Target (Gp84-like domain-containing protein, from Luchadorvirus): MYKITVFKVGSSKTGEGSASSPQILLDHLKESSKRNGFEVRRHAHTGLPSGDLFRDGKLVALWGIEDIEAEVPA
Parent sequence (a 73-residue minibinder, as it stood at the outset): MSLLERALAYEENYLPMKRISRYEKRFIERLIREVDDALRNRPGDYSEEERKRMRVVAMNFKKWLKEVEVVPN

Predicted complex (target, then binder):
């Protein structure tokens, strides 16, 4: 099971979703971003997908996908 | 969007902040590593002016990280 977290810049609130695969979460993120006019950017990292969202050249949010069974962060 | 452009967009939003989440801190630390790695390993991908600006942005974030309050989320 996988979770996506979307952290809006300048906010204390996050959006969350979960699915059985990372691709499902990415597809939903891309669809939602298209509706809101956001450009989805994925960072070139190893591991599970993560990146940011931009609108008109301004940073809007940070997003990342994690395995829900992952160890709790320290 | 180039690595420099991304770094500048992050700088604009985060350097004024005095408190950030642990989640945001991870992304900023990763950005600094990406900038430092680019300068060390692929300097020829950038102009001298771009390299100079990239060094300044990385330095600004490193200094800011020493002072920013990191809160749990």

The effects of all mutations described here were inferred from the interface score of a structure prediction model. The structures, too, were computed, and nothing was measured.

The site on the target was built mostly from strand residues: T5, F7, R41, H43, S50, G51, D52, F54, L59, L62, W63 and G64. Loop residues, among them V9, G10, S12 and G57, lay at its edges. It therefore combined a greasy centre (F7, F54, L59, L62) with polar and charged groups (R41, H43, D52). The binder met it with two helices and the short segment between them. In the first helix, R6 lay against H43, A9 against F54, and Y10 against L59 and L62 while hydrogen-bonding to D52. E12 formed a salt bridge with K58, and N13 and Y14 covered V9. In the second helix, Y23, E24 and F27 lay over F7 and L62, and R30 reached H43 and S50. M1, in the loop before the first helix, rested on R41 and F54.

The first mutant carried N13→Y, M17→N and Y23→S. With these mutations, the binder was predicted to bind the target far less avidly, and the parent sequence was retained. In the parent, N13 touched V9, M17 made only slight contact with V9 and G10, and Y23 covered T5, F7 and L62 while its side chain hydrogen-bonded to the backbone of T5 and G64. The model gave no trustworthy placement for the mutant. Serine has no aromatic ring to cover F7 and L62, which may have contributed, but the three mutations were not separated.

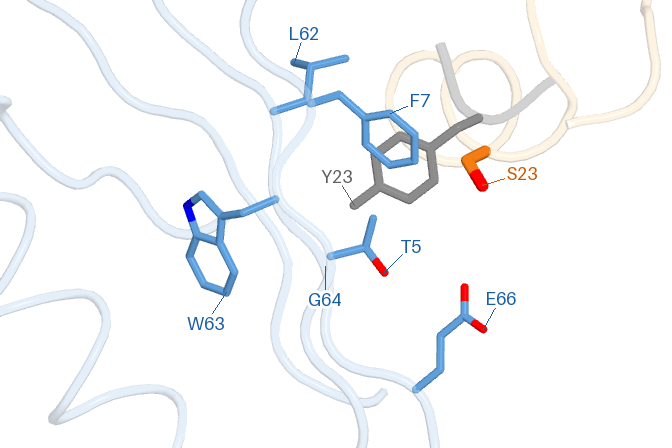
Y23→S in the second helix, with the old side chain in gray, the new one in orange and target residues T5, F7, L62, W63, G64 and E66 in blue. Here and below, any dashes link polar atoms that lie close in one sampled model; only those that persist from model to model count as bonds in the text.

The second mutant combined E12→R, S21→H and R22→A. Here the three mutations together raised predicted binding, and the mutant became the parent sequence. R12 gave up the salt bridge with K58 and made only a marginal contact with G57. H21, in the short strand between the helices, still lay against F7, as S21 had. Position 22 had no steady target contact before or after. Histidine offers F7 a larger, aromatic partner than serine does, which may have helped, although the gain could not be assigned to any one mutation.

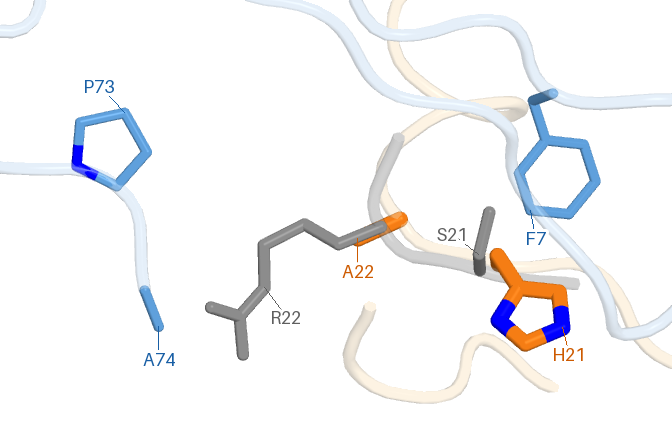
S21→H and R22→A, shown with target residues F7, P73 and A74.

The next mutant changed the binder by R6→F alone. What followed for predicted binding was severe impairment, and the parent sequence was unchanged. R6, in the first helix, had hydrogen-bonded to H43 and lain against it. With phenylalanine there, the model no longer placed the binder with confidence. Phenylalanine is aromatic but uncharged and cannot hydrogen-bond through its side chain, so the loss of that polar interaction probably mattered.

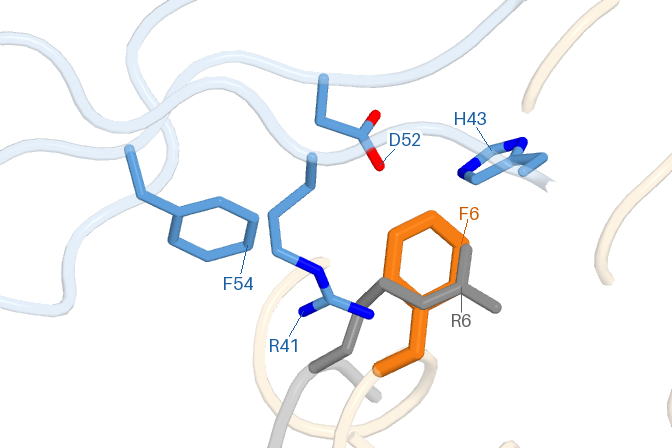
R6→F in the first helix, near target residues R41, H43, D52 and F54.

Y14→I, Y23→L and R30→H were then introduced together. After these mutations, the binder was predicted to bind much more loosely, and the mutant was not carried forward. Y14 had covered V9 and L59, Y23 had made the contacts described above, and R30 had hydrogen-bonded to H45 and S50. None of the replacements could be placed reliably. Leucine is greasy enough for F7 and L62 but has no hydroxyl with which to bond to the target backbone. That is a plausible part of the loss, though the other two mutations may have shared in it.

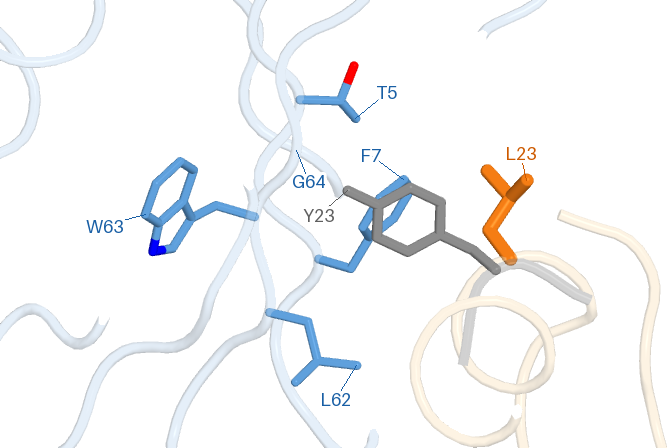
Y23→L in the second helix, with target residues T5, F7, L62, W63 and G64.

The following mutant carried Y14→H, Y23→L and E24→V. Predicted binding after this combination was far weaker, and the parent sequence stood. Y14 and Y23 were thus altered again, now alongside E24, which lay over F7 and L62 in the second helix. The model once more found no dependable arrangement. The lost tyrosine hydroxyl at position 23 may again have counted, but the combination leaves the contribution of each mutation open.

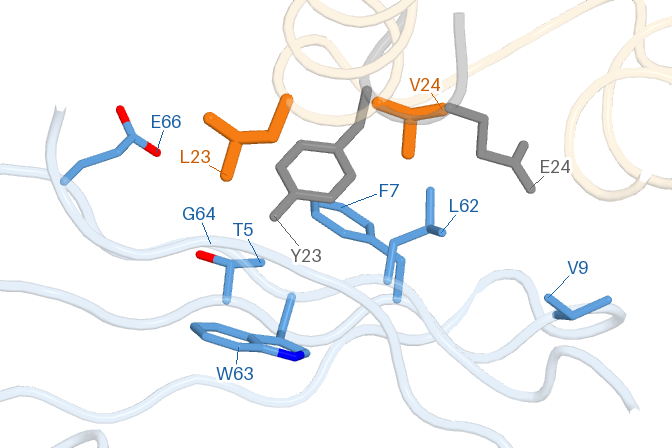
Y23→L and E24→V, side by side in the second helix, with target residues T5, F7, V9, L62, W63, G64 and E66.

E24→G was next made on its own. It was predicted to disfavor complex formation strongly, and the parent sequence was kept. Here the effect belonged to position 24 alone. Glycine has no side chain to cover F7 and L62, and it also tends to loosen a helix. Either could explain why the predicted complex was no longer well defined.

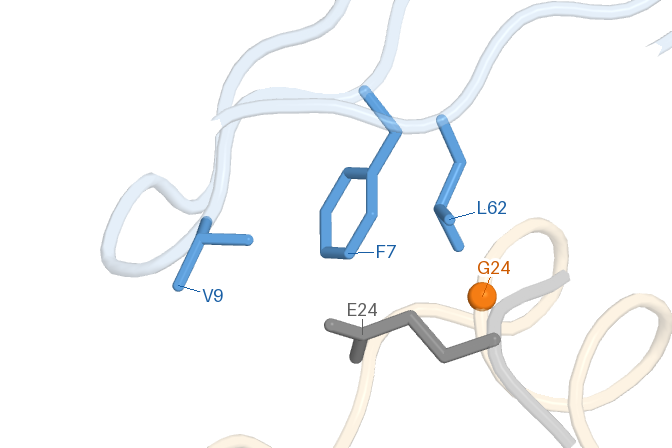
E24→G in the second helix, near target residues F7, V9 and L62.

The next mutant carried F27→K. With this mutation, the binder was predicted to bind the target far less avidly, and the parent sequence remained in place. F27 had lain across H43, S50, G51, L62 and W63. K27 was still placed at the interface, where it hydrogen-bonded to H43 and to the backbone of G51 and W63 and kept its contact with L62. Elsewhere, Y14 gained a contact with L62, while Y23 lost its hydrogen bond to the backbone of T5. The new polar contacts evidently did not compensate in the prediction, probably because a charged, flexible chain is a poor substitute for an aromatic ring beside L62 and W63.

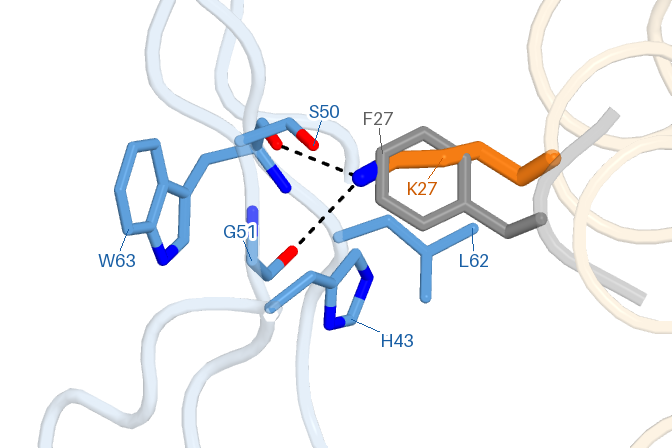
F27→K in the second helix, with target residues H43, S50, G51, L62 and W63.

M1→E, R6→H and E24→M were combined in the next mutant. Here they lowered predicted binding greatly, and the parent sequence was not replaced. The backbone of M1 had hydrogen-bonded to R41, and its side chain had lain on R41 and F54. R6 had engaged H43, and E24 had covered F7 and L62. No confident placement was obtained for the new side chains. Histidine is shorter than arginine and less reliably charged, which may have weakened the contact with H43, but the mutant does not isolate that effect.

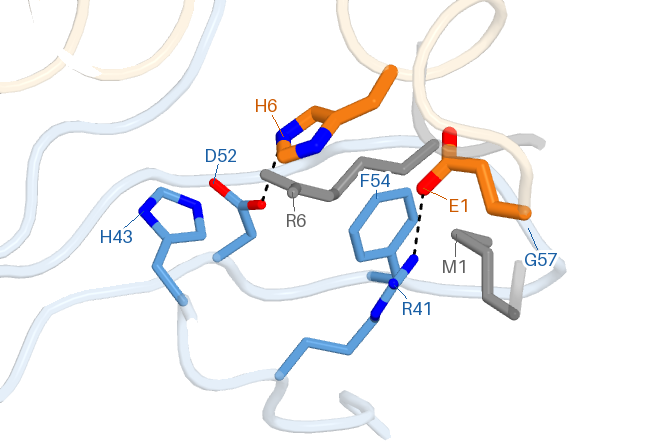
M1→E and R6→H, near target residues R41, H43, D52, F54 and G57.

The binder was then changed by M1→L, Y10→W and R30→K. What followed for predicted binding was again severe impairment, and the parent sequence was retained. Y10, in the first helix, had hydrogen-bonded to D52 and lain against D52, L59 and L62. Tryptophan keeps an aromatic surface but is bulkier and lacks the tyrosine hydroxyl, so the site may have fitted it poorly. The changes at M1 and R30 could equally have contributed, and the model's uncertain placement did not help to decide.

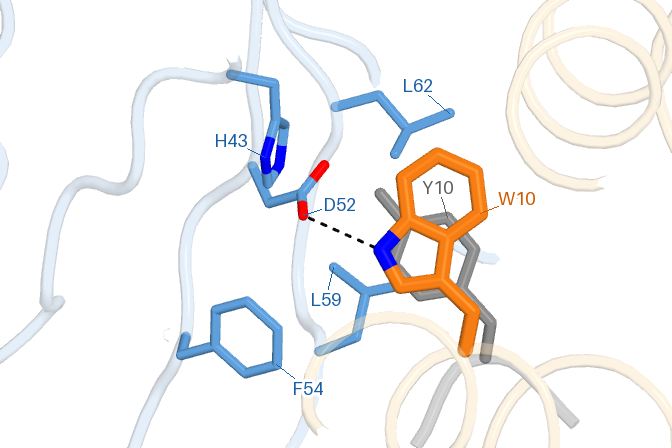
Y10→W in the first helix, with target residues H43, D52, F54, L59 and L62.

E24→W was tested alone. After this mutation, the binder was predicted to bind much more loosely, and the mutant was set aside. Tryptophan could in principle cover F7 and L62 more fully than glutamate, yet the model lost confidence in the complex. Its bulk was perhaps too great for the space available.

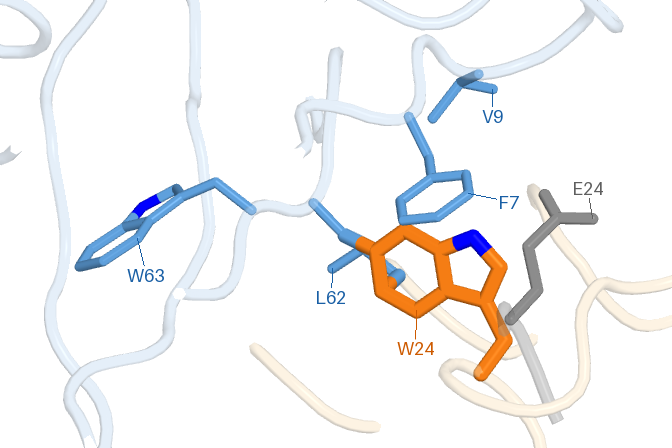
E24→W in the second helix, with target residues F7, V9, L62 and W63.

The next mutant carried only Y10→I. Predicted binding after it was far weaker, and the parent sequence persisted. Isoleucine is greasy, as L59 and L62 are, but it cannot hydrogen-bond to D52 through its side chain. The loss of that bond, of the ring or of both probably accounts for the result.

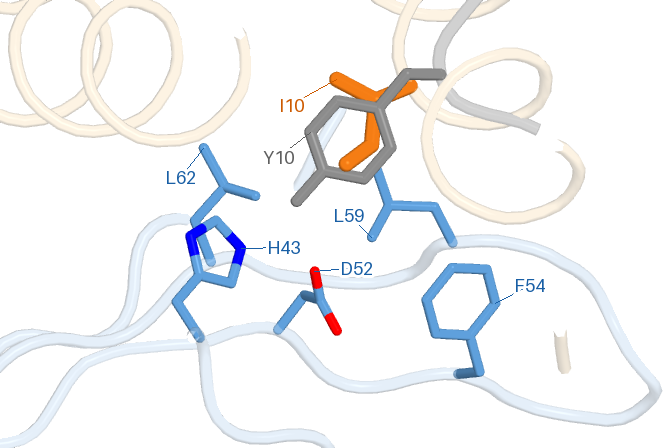
Y10→I in the first helix, near target residues H43, D52, F54, L59 and L62.

Y10→E followed at the same position. It was predicted to disfavor complex formation strongly, and the parent sequence was unaltered. Glutamate would bring a negative charge towards D52, which is also negative, and would offer L59 and L62 little greasy surface. Repulsion is therefore a likely contributor.

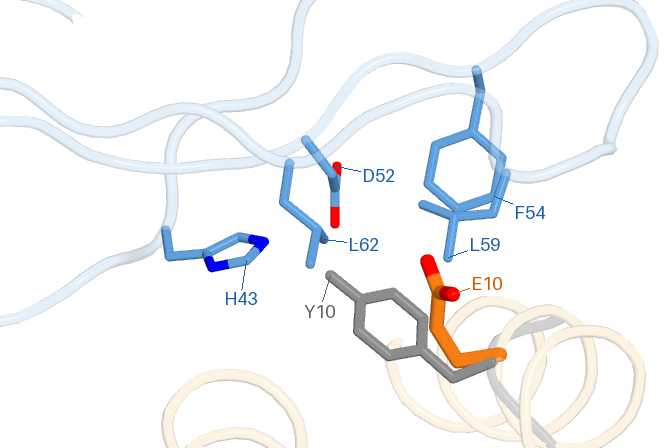
Y10→E, with the mutant laid onto the pose of the parent and target residues H43, D52, F54, L59 and L62 shown.

Y10→W returned in the next mutant, together with N13→S and E24→N. With these mutations, the binder was predicted to bind the target far less avidly, and the parent sequence was kept. The partners of Y10 were D52, L59 and L62, that of N13 was V9, and those of E24 were F7 and L62. No reliable placement resulted. The loss of the tyrosine hydroxyl is again a possible cause, but the combination does not isolate it.

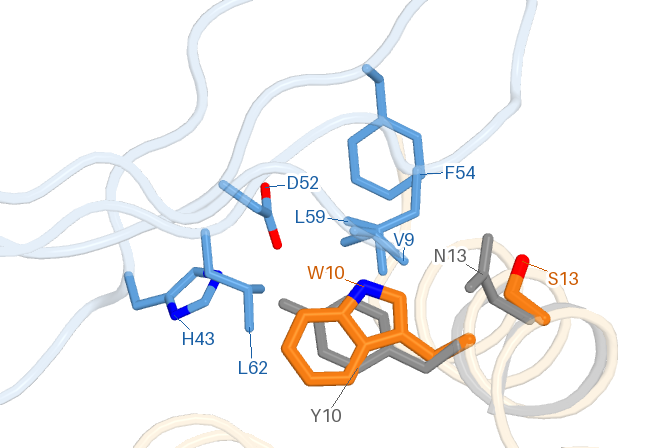
Y10→W and N13→S, with the mutant laid onto the pose of the parent, near target residues V9, H43, D52, F54, L59 and L62.

Y14→A was made alone. Here the mutation lowered predicted binding greatly, and the parent sequence stood. Y14 had covered V9 and L59 from the first helix. Alanine is too small to fill the same space, which probably left these greasy residues exposed.

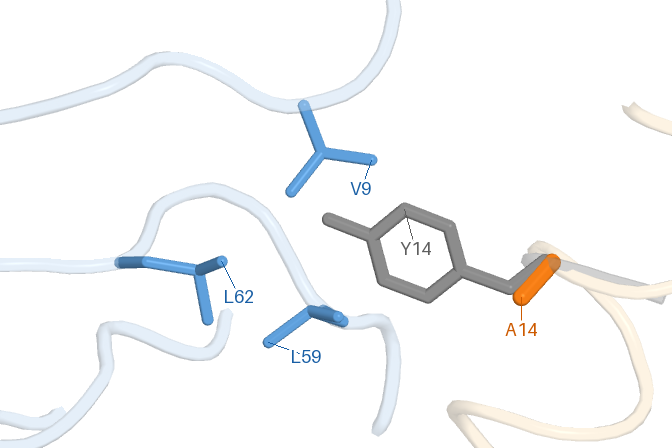
Y14→A, with the mutant laid onto the pose of the parent and target residues V9, L59 and L62 shown.

The binder was next changed by M1→V. What followed for predicted binding was no clear net effect, and the parent sequence was retained. V1 still lay on R41 and F54, although the backbone hydrogen bond to R41 was no longer seen. R30 gained a contact with H43, while Y14 lost L59 and F27 lost S50. Valine is greasy, as methionine is, which may be why the exchange was tolerated.

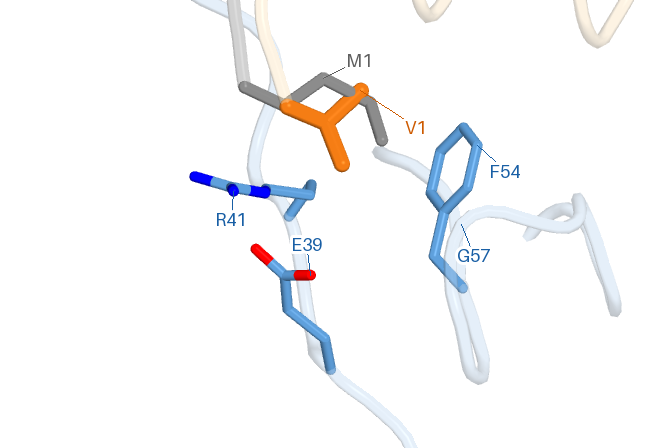
M1→V at the start of the binder, with target residues E39, R41, F54 and G57.

R12→D altered the position already changed once in the first helix. After this mutation, the binder was predicted to bind tighter, and the mutant became the parent sequence. The marginal contact of R12 with G57 disappeared, and D12 had no steady partner on the target. R30 gained a contact with H43, whereas Y23 lost its hydrogen bond to the backbone of T5 and F27 its contact with S50. These changes do not explain the gain.

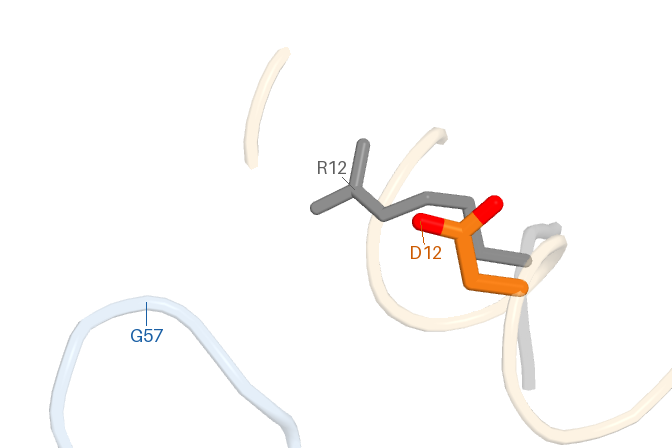
R12→D in the first helix, near target residue G57.

The R12→D mutant was the best design overall, and it was predicted to be far better than the starting sequence. It differed from that sequence by E12→D, S21→H and R22→A.

Final design: MSLLERALAYEDNYLPMKRIHAYEKRFIERLIREVDDALRNRPGDYSEEERKRMRVVAMNFKKWLKEVEVVPN

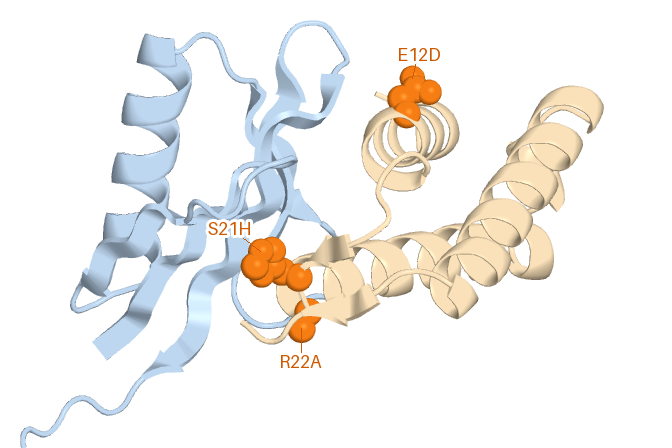
The whole final complex, with the target in pale blue, the binder in pale orange and the side chains that differ from the starting sequence as orange spheres.

In these predictions, the target favored a binder that covers its greasy centre with aromatic rings and meets its polar rim with matching groups. Position 10 called for tyrosine, which touches L59 and L62 and hydrogen-bonds to D52; isoleucine and glutamate each failed alone, and tryptophan failed in two combinations. Position 14 needed a large side chain over V9 and L59, since alanine failed alone. Position 27 favored phenylalanine over lysine, even though lysine formed new hydrogen bonds. Tyrosine also appeared to suit position 23, but its replacements were tested only in combinations. Position 6 favored arginine beside H43 over phenylalanine. Glutamate was best retained at position 24, where glycine and tryptophan each failed alone, though its contacts do not fully show why. At position 1, valine served about as well as methionine; glutamate and leucine there were never tested alone. Position 12 was open to change without a steady contact, and aspartate was favored over arginine. Histidine at position 21 was compatible with improvement, but its own share remains unknown. The changes to avoid were those that strip the aromatic residues from the centre, place a negative charge near D52, or trade the snug fit at position 24 for either bulk or empty space.